# Substitutions in a nanobody against a bacterial MPN domain-containing protein

The target is a bacterial MPN domain-containing protein.

Target sequence: MDARVGLWYKLLPLFGGGWPVKLVINELDLRKFKRKASRFYPREIYGVLLGKKLKNNTYKIIKIVIPPIREATYDYVIPDYEEIDRIVAQSGLRYIGSIHSHPQAPPTVSSHDYHYWDRDLVVGILSVRKRNVYKVTELKFWRKNACLPIKFKTFRPGEN

Starting nanobody, numbered sequentially rather than by an antibody scheme: QVQLQESGGGLEQPGGSLRLSCATSGVTEGIIKTGWYRQAPGKQRELVATFFSSGKTGYADFVEGRFTISRDNAKNTVYLQMNGLRPEDTAVYYCHAVDFNDDTGRFKTYWGQGTQVTVSS

Modelled complex:
Amino acid sequence: MDARVGLWYKLLPLFGGGWPVKLVINELDLRKFKRKASRFYPREIYGVLLGKKLKNNTYKIIKIVIPPIREATYDYVIPDYEEIDRIVAQSGLRYIGSIHSHPQAPPTVSSHDYHYWDRDLVVGILSVRKRNVYKVTELKFWRKNACLPIKFKTFRPGEN
Amino acid sequence: QVQLQESGGGLEQPGGSLRLSCATSGVTEGIIKTGWYRQAPGKQRELVATFFSSGKTGYADFVEGRFTISRDNAKNTVYLQMNGLRPEDTAVYYCHAVDFNDDTGRFKTYWGQGTQVTVSS
């Protein structure tokens, strides 16, 4: 286990590694992300999850933003963190985690994804698979070292 | 707050070596990555190398195995060992760190003052 864990290590004594994280996600933004992932197949796309922390370890993802990319290395995509923070500041929301697509790969965490856990409470992984002329998606959200994906629900903005 | 202090730049011959240092001070527990960027006159600032808090490293393609990033945790210092220097490596090199505050959900980016690396043609 990496001793330099960020948010998760600070919470471990209180949650014992077993306390569930719950997500409620803006359905419209999620659909937009899925459409873009399918359009850009087989390229990976990357987005950030902005929202609010609610009671009982529940996080409401209000916005999914695809930020500008500062650098692309062969193994990693490094977003423009200054731009992400500007977006966070302007939105009044907090950064919660990230989401990215896996073209022709399952929606599970790979060794190349592991550095996200230094800052991300949750990592969303959208599998995009081509079946003939159509693309099929499967989405899972993960916490570090979890055996099971996080359960999530969606909400429609403006129906409050 | 986080403060970054670079050192180790200078003038070198092609094929030579330099070692850049970036000492980090202040409240460092939230730092998620540290690294090096460079900027040549008239060009945009570009990534050279990065060290994630997880221990993973990454390099720009132009590095071509010539540079190595490392960290001394006891000294809170990140190093860039630059070997096989070329005239096109001439630039100001900036140390860079990204901090994430898990209470506010905010990122903060810190830049050093820069150190000049010059490789004679």

All structures and effects on binding described here are computed, not measured.

## Step 1: Phe52→Val + Val98→Ile

Combining Phe52→Val in CDR2 with Val98→Ile in CDR3 is predicted to impair binding severely. In the starting design, Phe52 lies against the target's Tyr76 and His115, and Val98 against its Tyr81. The variant cannot be placed reliably on the target. Losing the aromatic ring may leave a gap, or the larger isoleucine may crowd Tyr81, but the two effects cannot be separated. The starting design remains the incumbent.

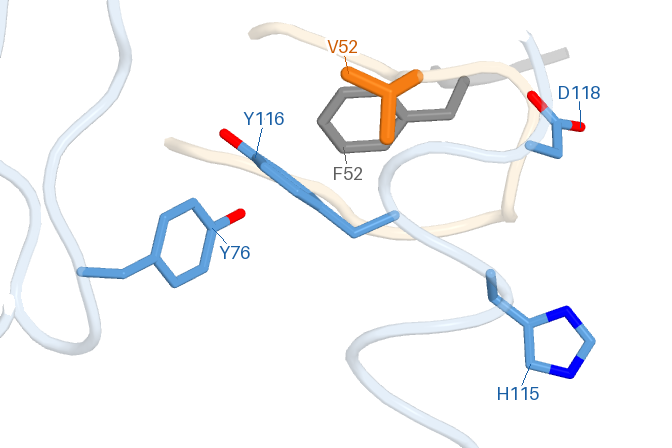
Phe52→Val, with the old side chain in gray, the new one in orange, and target residues Tyr76, His115, Tyr116 and Asp118 in blue. Only one of the repeated predictions is pictured each time, with dashes for its possible hydrogen bonds; the description keeps to bonds found in a majority of the models.

## Step 2: Ser54→Asn

Ser54→Asn, in CDR2, is predicted to leave binding essentially unchanged. Serine makes a backbone hydrogen bond with the target's Asp118, whereas asparagine bonds to the backbone of the target's Tyr114. One neutral polar contact seems to stand in for another, and Ser54 stays.

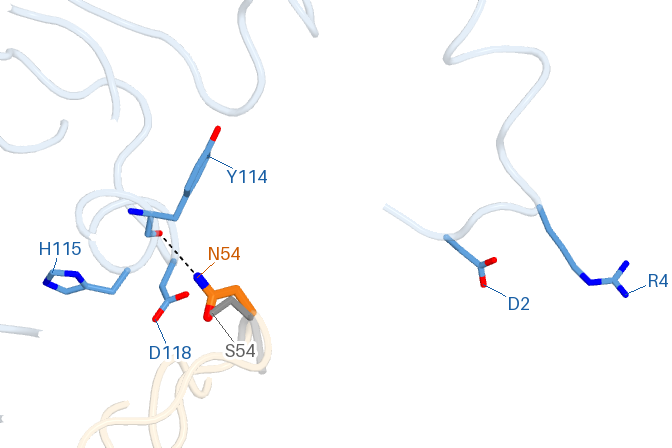
Ser54→Asn, shown with target residues including Tyr114, His115 and Asp118.

## Step 3: Ile32→Phe + Asp102→Ala

Together, Ile32→Phe in CDR1 and Asp102→Ala in CDR3 are predicted to improve binding greatly. Phe32 meets the same target residues as isoleucine does: Tyr81, Asp118 and Arg119. Ala102 gives up the aspartate's backbone hydrogen bond with the target's Arg94 and finds no lasting partner. Elsewhere, the binder's Lys56 gains a hydrogen bond to the target's His112.

A flat ring plausibly fits beside a tyrosine and an arginine better than a branched chain does, although neither substitution is tested alone. Both are carried forward in the new incumbent.

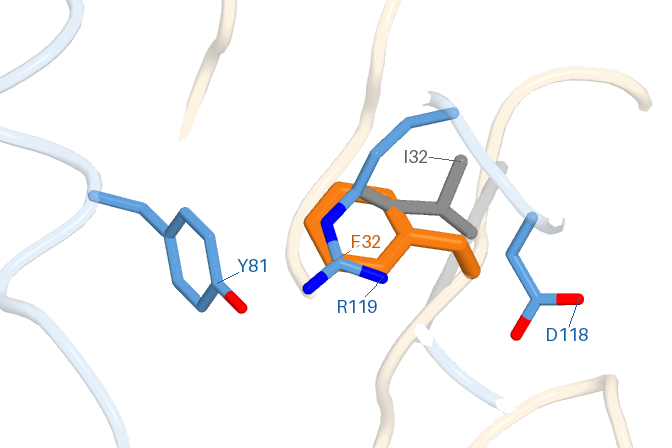
Ile32→Phe among target residues Tyr81, Asp118 and Arg119.

## Step 4: Phe32→Gln + Ser54→Lys

The pair Phe32→Gln + Ser54→Lys is predicted to impair binding sharply. Of the ring's three target partners, Gln32 keeps only Arg119. Ser54, which in the incumbent touches the target's His115 and makes a backbone hydrogen bond with its Asp118, gives way to a lysine that forms a salt bridge with Asp118 but sits near the target's like-charged Lys144. The bond from the binder's Lys56 to His112 also goes. The new salt bridge apparently cannot cover these combined costs, and neither substitution is kept.

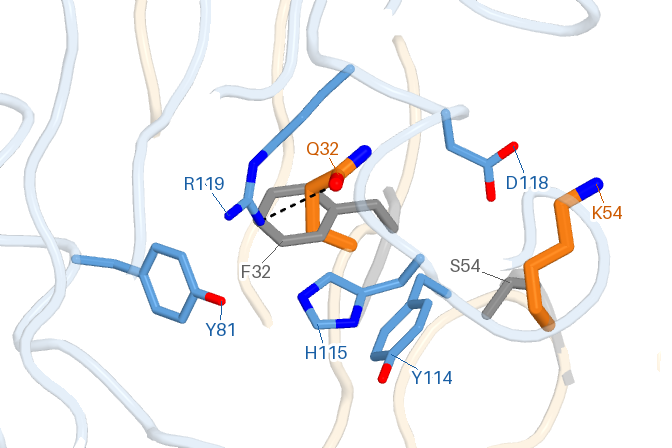
Phe32→Gln + Ser54→Lys with target residues Tyr81, Tyr114, His115, Asp118 and Arg119.

## Step 5: Ser54→Asp

On its own, Ser54→Asp is predicted to impair binding heavily. No dependable complex emerges, so the explanation has to come from the serine's surroundings: a carboxylate here would lie close to the target's Asp118. Since the similarly sized asparagine is tolerated in the starting design, charge repulsion is a likelier cause than bulk. The incumbent keeps its serine.

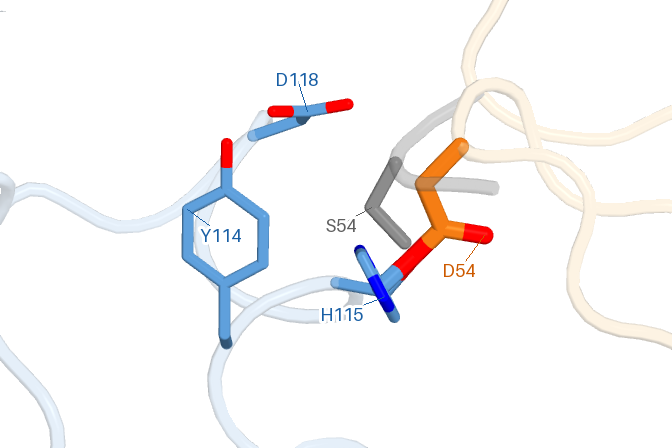
Ser54→Asp beside target residues Tyr114, His115 and Asp118.

## Step 6: Phe52→Tyr + Lys56→Met

With Phe52→Tyr + Lys56→Met, both in CDR2, predicted binding stays about level. Tyr52 rests on the target's His115 as phenylalanine does. Met56 preserves the lysine's contacts with the target's Tyr76 and His115, and touches His112 instead of hydrogen bonding to it.

Farther off, the binder's Thr109 gains a hydrogen bond to the target's Glu82, while its Lys33 and Arg106 lose touch with the target's Tyr81 and Ala89, respectively. Keeping a ring at 52 and a long chain at 56 may be enough for this surface, but with no net gain the incumbent stands.

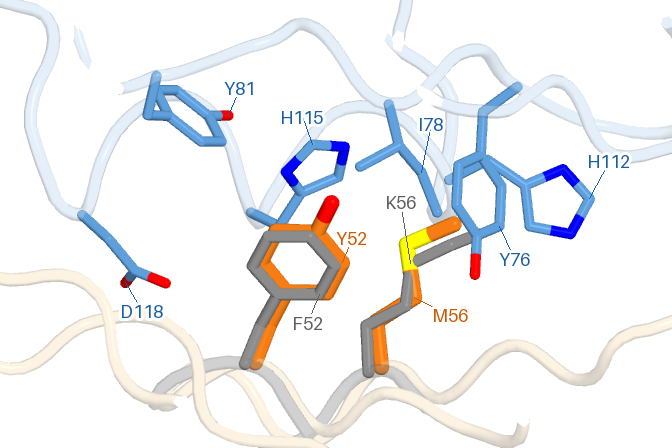
Phe52→Tyr + Lys56→Met with target residues including Tyr76, His112 and His115.

## Step 7: Arg106→Leu

In CDR3, Arg106→Leu is predicted to impair binding drastically. The arginine reaches a target helix, forming a salt bridge with Asp85 and leaning against Ala89. Leucine offers a hydrophobic surface but no charge, and the variant has no well-defined placement. Loss of the ion pair is a reasonable explanation, and Arg106 is retained.

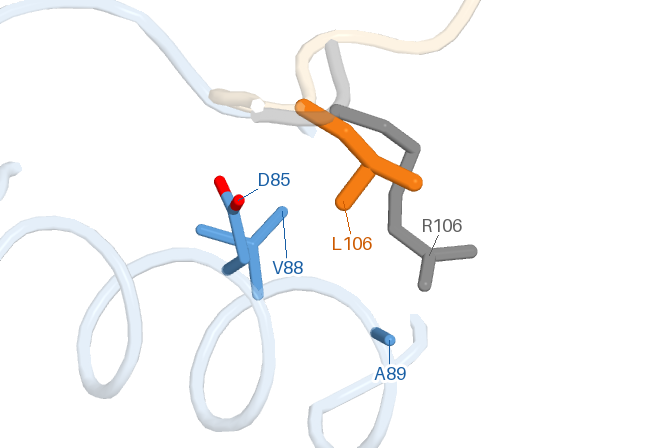
Arg106→Leu next to target residues Asp85, Val88 and Ala89.

## Step 8: Ser53→His + Phe100→Ile

Ser53→His in CDR2, paired with Phe100→Ile in CDR3, is predicted to impair binding severely. In the incumbent, Ser53 hydrogen bonds to the target's Asp118, and Phe100 sits against its Tyr95 and Arg119. The variant's position is too uncertain to assign new contacts. Histidine may be too large to reproduce the serine's bond, and isoleucine lacks the flat face that suits tyrosine and arginine neighbours. Both are discarded.

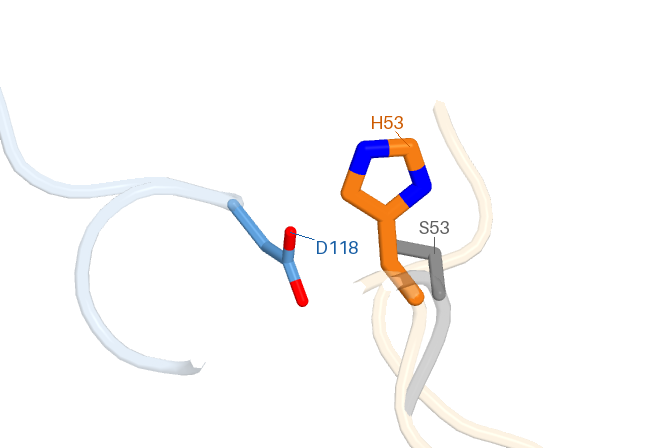
Ser53→His, overlaid on the incumbent's pose, with target residue Asp118.

## Step 9: Ser53→Gly + Phe100→Asp

At the same positions, Ser53→Gly + Phe100→Asp is predicted to impair binding greatly, again without a trustworthy complex. Glycine removes the hydroxyl available to the target's Asp118. Aspartate could in principle pair with the target's Arg119, but it sacrifices the ring against Tyr95 and is costly to bury. Either change could be responsible, and the incumbent is unchanged.

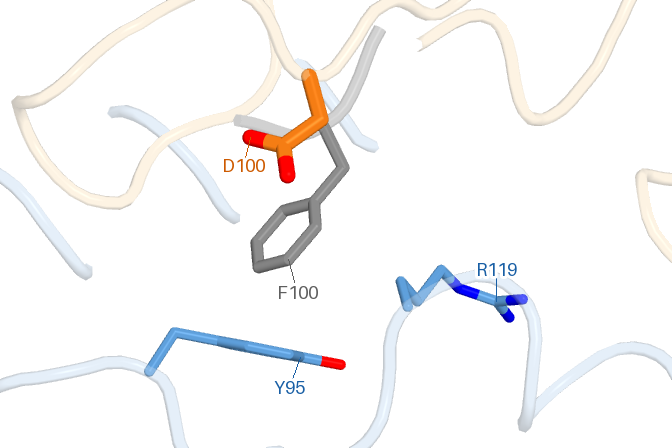
Phe100→Asp, overlaid on the incumbent's pose, with target residues Tyr95 and Arg119.

## Step 10: Gly105→Ser + Arg106→Leu

The adjacent CDR3 substitutions Gly105→Ser + Arg106→Leu are predicted to impair binding. Gly105 only grazes the target's Val88 and Tyr95, whereas serine contacts its Arg94 and Tyr95 and hydrogen bonds to the Tyr95 backbone. Leu106 touches the target's Asp85 but cannot form the salt bridge. Elsewhere in the binder, Lys33 moves from the target's Tyr81 to Ile78, Thr50 meets the target's Tyr76, and Ser54 gains a hydrogen bond to its Asp118.

The penalty is smaller than for Arg106→Leu alone, so the serine's new contacts seem to compensate in part. Neither substitution is adopted, and Ser105 beside an intact Arg106 is untested.

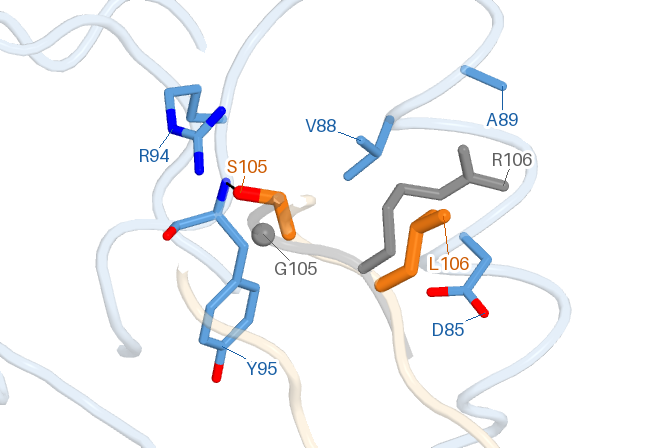
Gly105→Ser + Arg106→Leu with target residues Asp85, Val88, Ala89, Arg94 and Tyr95.

## Step 11: Phe32→Trp

Enlarging the CDR1 ring through Phe32→Trp is predicted to impair binding sharply. Tryptophan still reaches the target's Tyr81 and Arg119 but loses Asp118. In CDR2, Ser54 parts from the target's His115, and Lys56 loses its bond to His112. The binder's Lys33 trades the target's Tyr81 for Ile78, while Thr109 in CDR3 picks up Tyr81 and a hydrogen bond to Glu82. These scattered changes suggest that the indole is too big and nudges CDR2 out of place, so Phe32 stays.

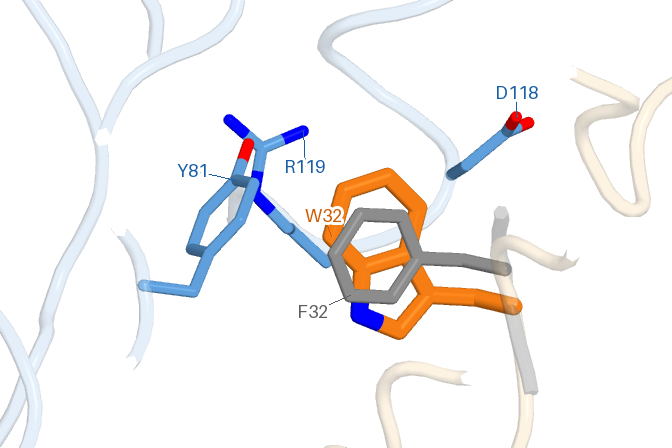
Phe32→Trp among target residues Tyr81, Asp118 and Arg119.

## Step 12: Ser53→Phe + Phe107→Trp

Introducing Ser53→Phe + Phe107→Trp is predicted to impair binding heavily. Phe107, in CDR3, nestles among the target's Tyr81, Ile84, Asp85 and Tyr95, with a backbone hydrogen bond to Asp85; tryptophan retains only Tyr81. Phe53 loses the serine's bond to the target's Asp118 and makes no stable contact in return.

The whole nanobody shifts, and its Lys33, Lys56 and Arg106 come away from the target's Tyr81, Tyr76 and Ala89, respectively. Probably one or both sites lack room for the added bulk. The incumbent holds.

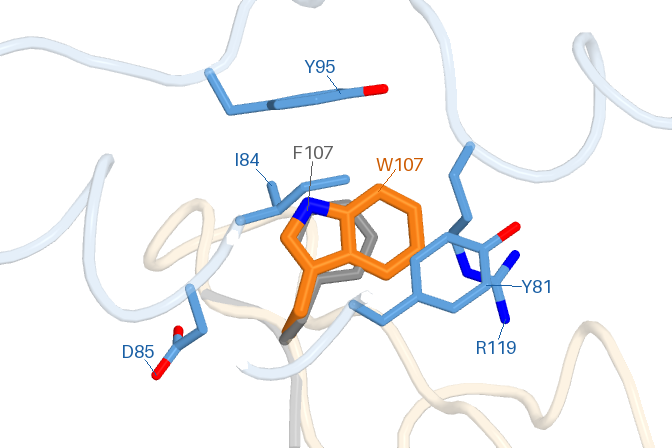
Phe107→Trp with target residues Tyr81, Ile84, Asp85, Tyr95 and Arg119.

## Step 13: Arg106→Lys

Arg106→Lys is predicted to impair binding drastically. The charge is conserved, yet the variant finds no convincing position on the target, so charge alone does not account for the arginine's role. Its longer reach and forked guanidinium group may be needed to engage the target's Asp85 while lying against Ala89. Arginine remains in place.

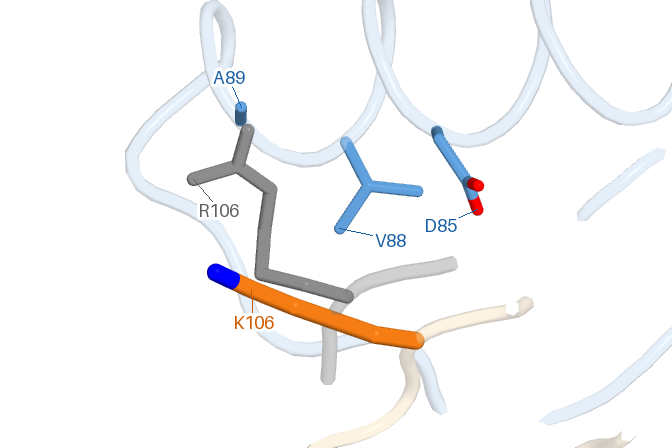
Arg106→Lys next to target residues Asp85, Val88 and Ala89.

## Step 14: Arg106→His + Phe107→Tyr

Made together, Arg106→His + Phe107→Tyr are predicted to impair binding severely, and the complex is too uncertain to show new contacts. Histidine is short and mostly neutral, so it is unlikely to replace the salt bridge to the target's Asp85. Tyrosine may push a hydroxyl into the largely nonpolar patch around the target's Ile84. Their separate effects are unknown, and neither is kept.

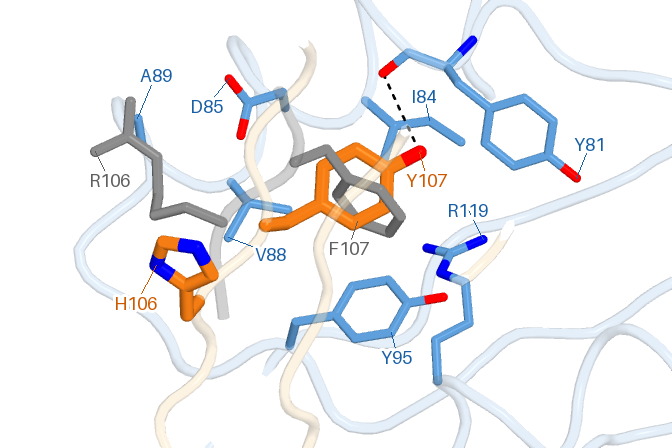
Arg106→His + Phe107→Tyr with target residues including Tyr81, Ile84, Asp85, Ala89 and Tyr95.

## Step 15: Gly58→Pro

Gly58→Pro, in CDR2, is predicted to improve binding. Glycine only brushes the target's Tyr76, whereas the proline ring settles against both Tyr76 and Ile78 on a target strand. The binder's Lys56 loses its hydrogen bond to the target's His112, but the added hydrophobic contact, perhaps helped by a stiffer backbone, appears to outweigh that. This variant becomes the incumbent.

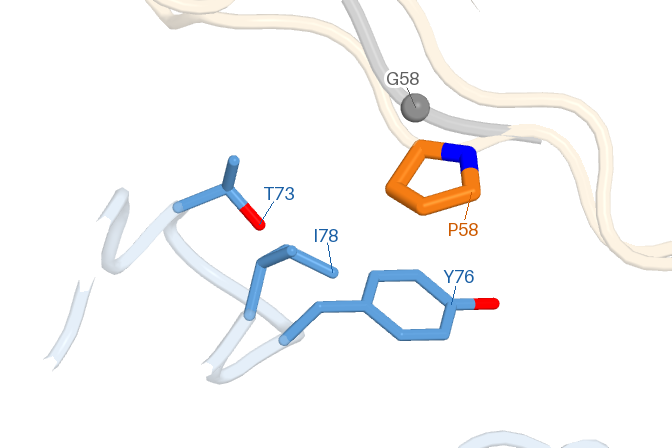
Gly58→Pro beside target residues Thr73, Tyr76 and Ile78.

## The resulting design: Ile32→Phe + Gly58→Pro + Asp102→Ala

The best design carries these three substitutions, which together are predicted to improve binding greatly over the starting nanobody. Its interface is modelled with confidence.

Final sequence: QVQLQESGGGLEQPGGSLRLSCATSGVTEGIFKTGWYRQAPGKQRELVATFFSSGKTPYADFVEGRFTISRDNAKNTVYLQMNGLRPEDTAVYYCHAVDFNADTGRFKTYWGQGTQVTVSS

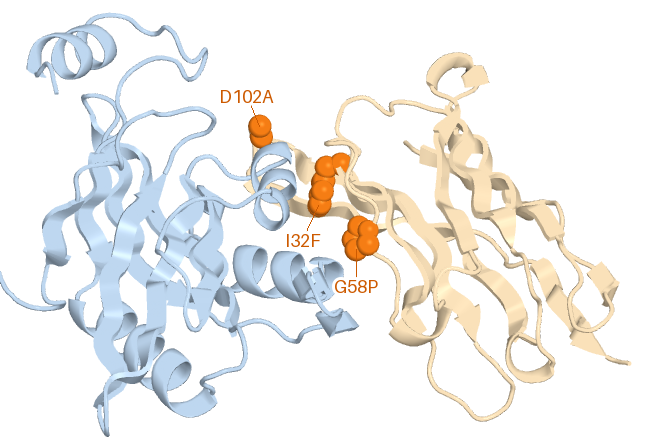
The whole final complex, with the target in pale blue, the binder in pale orange and the side chains that differ from the start as orange spheres.

## What this target wants from a binder

The predictions favor phenylalanines at binder positions 32, 100 and 107, covering the target surface formed by Tyr81, Ile84, Tyr95 and Arg119. Size appears to matter: tryptophan at 32 is strongly disfavored, while the evidence for 100 and 107 comes only from paired substitutions. At 106 they favor arginine specifically, facing the target's Asp85, and even lysine is a poor replacement.

In CDR2, the predictions favor small, neutral, polar residues near the target's Asp118: serine at 53, though it is only varied in pairs, and serine or asparagine at 54. They also favor an aromatic ring at 52 against the target's His115, and proline at 58 against its Tyr76 and Ile78. The hydrogen bonds made by the binder's Lys56 and Asp102 appear dispensable. The changes to avoid are a negative charge beside Asp118, the loss of Arg106, and shrinking or greatly enlarging rings that already fit.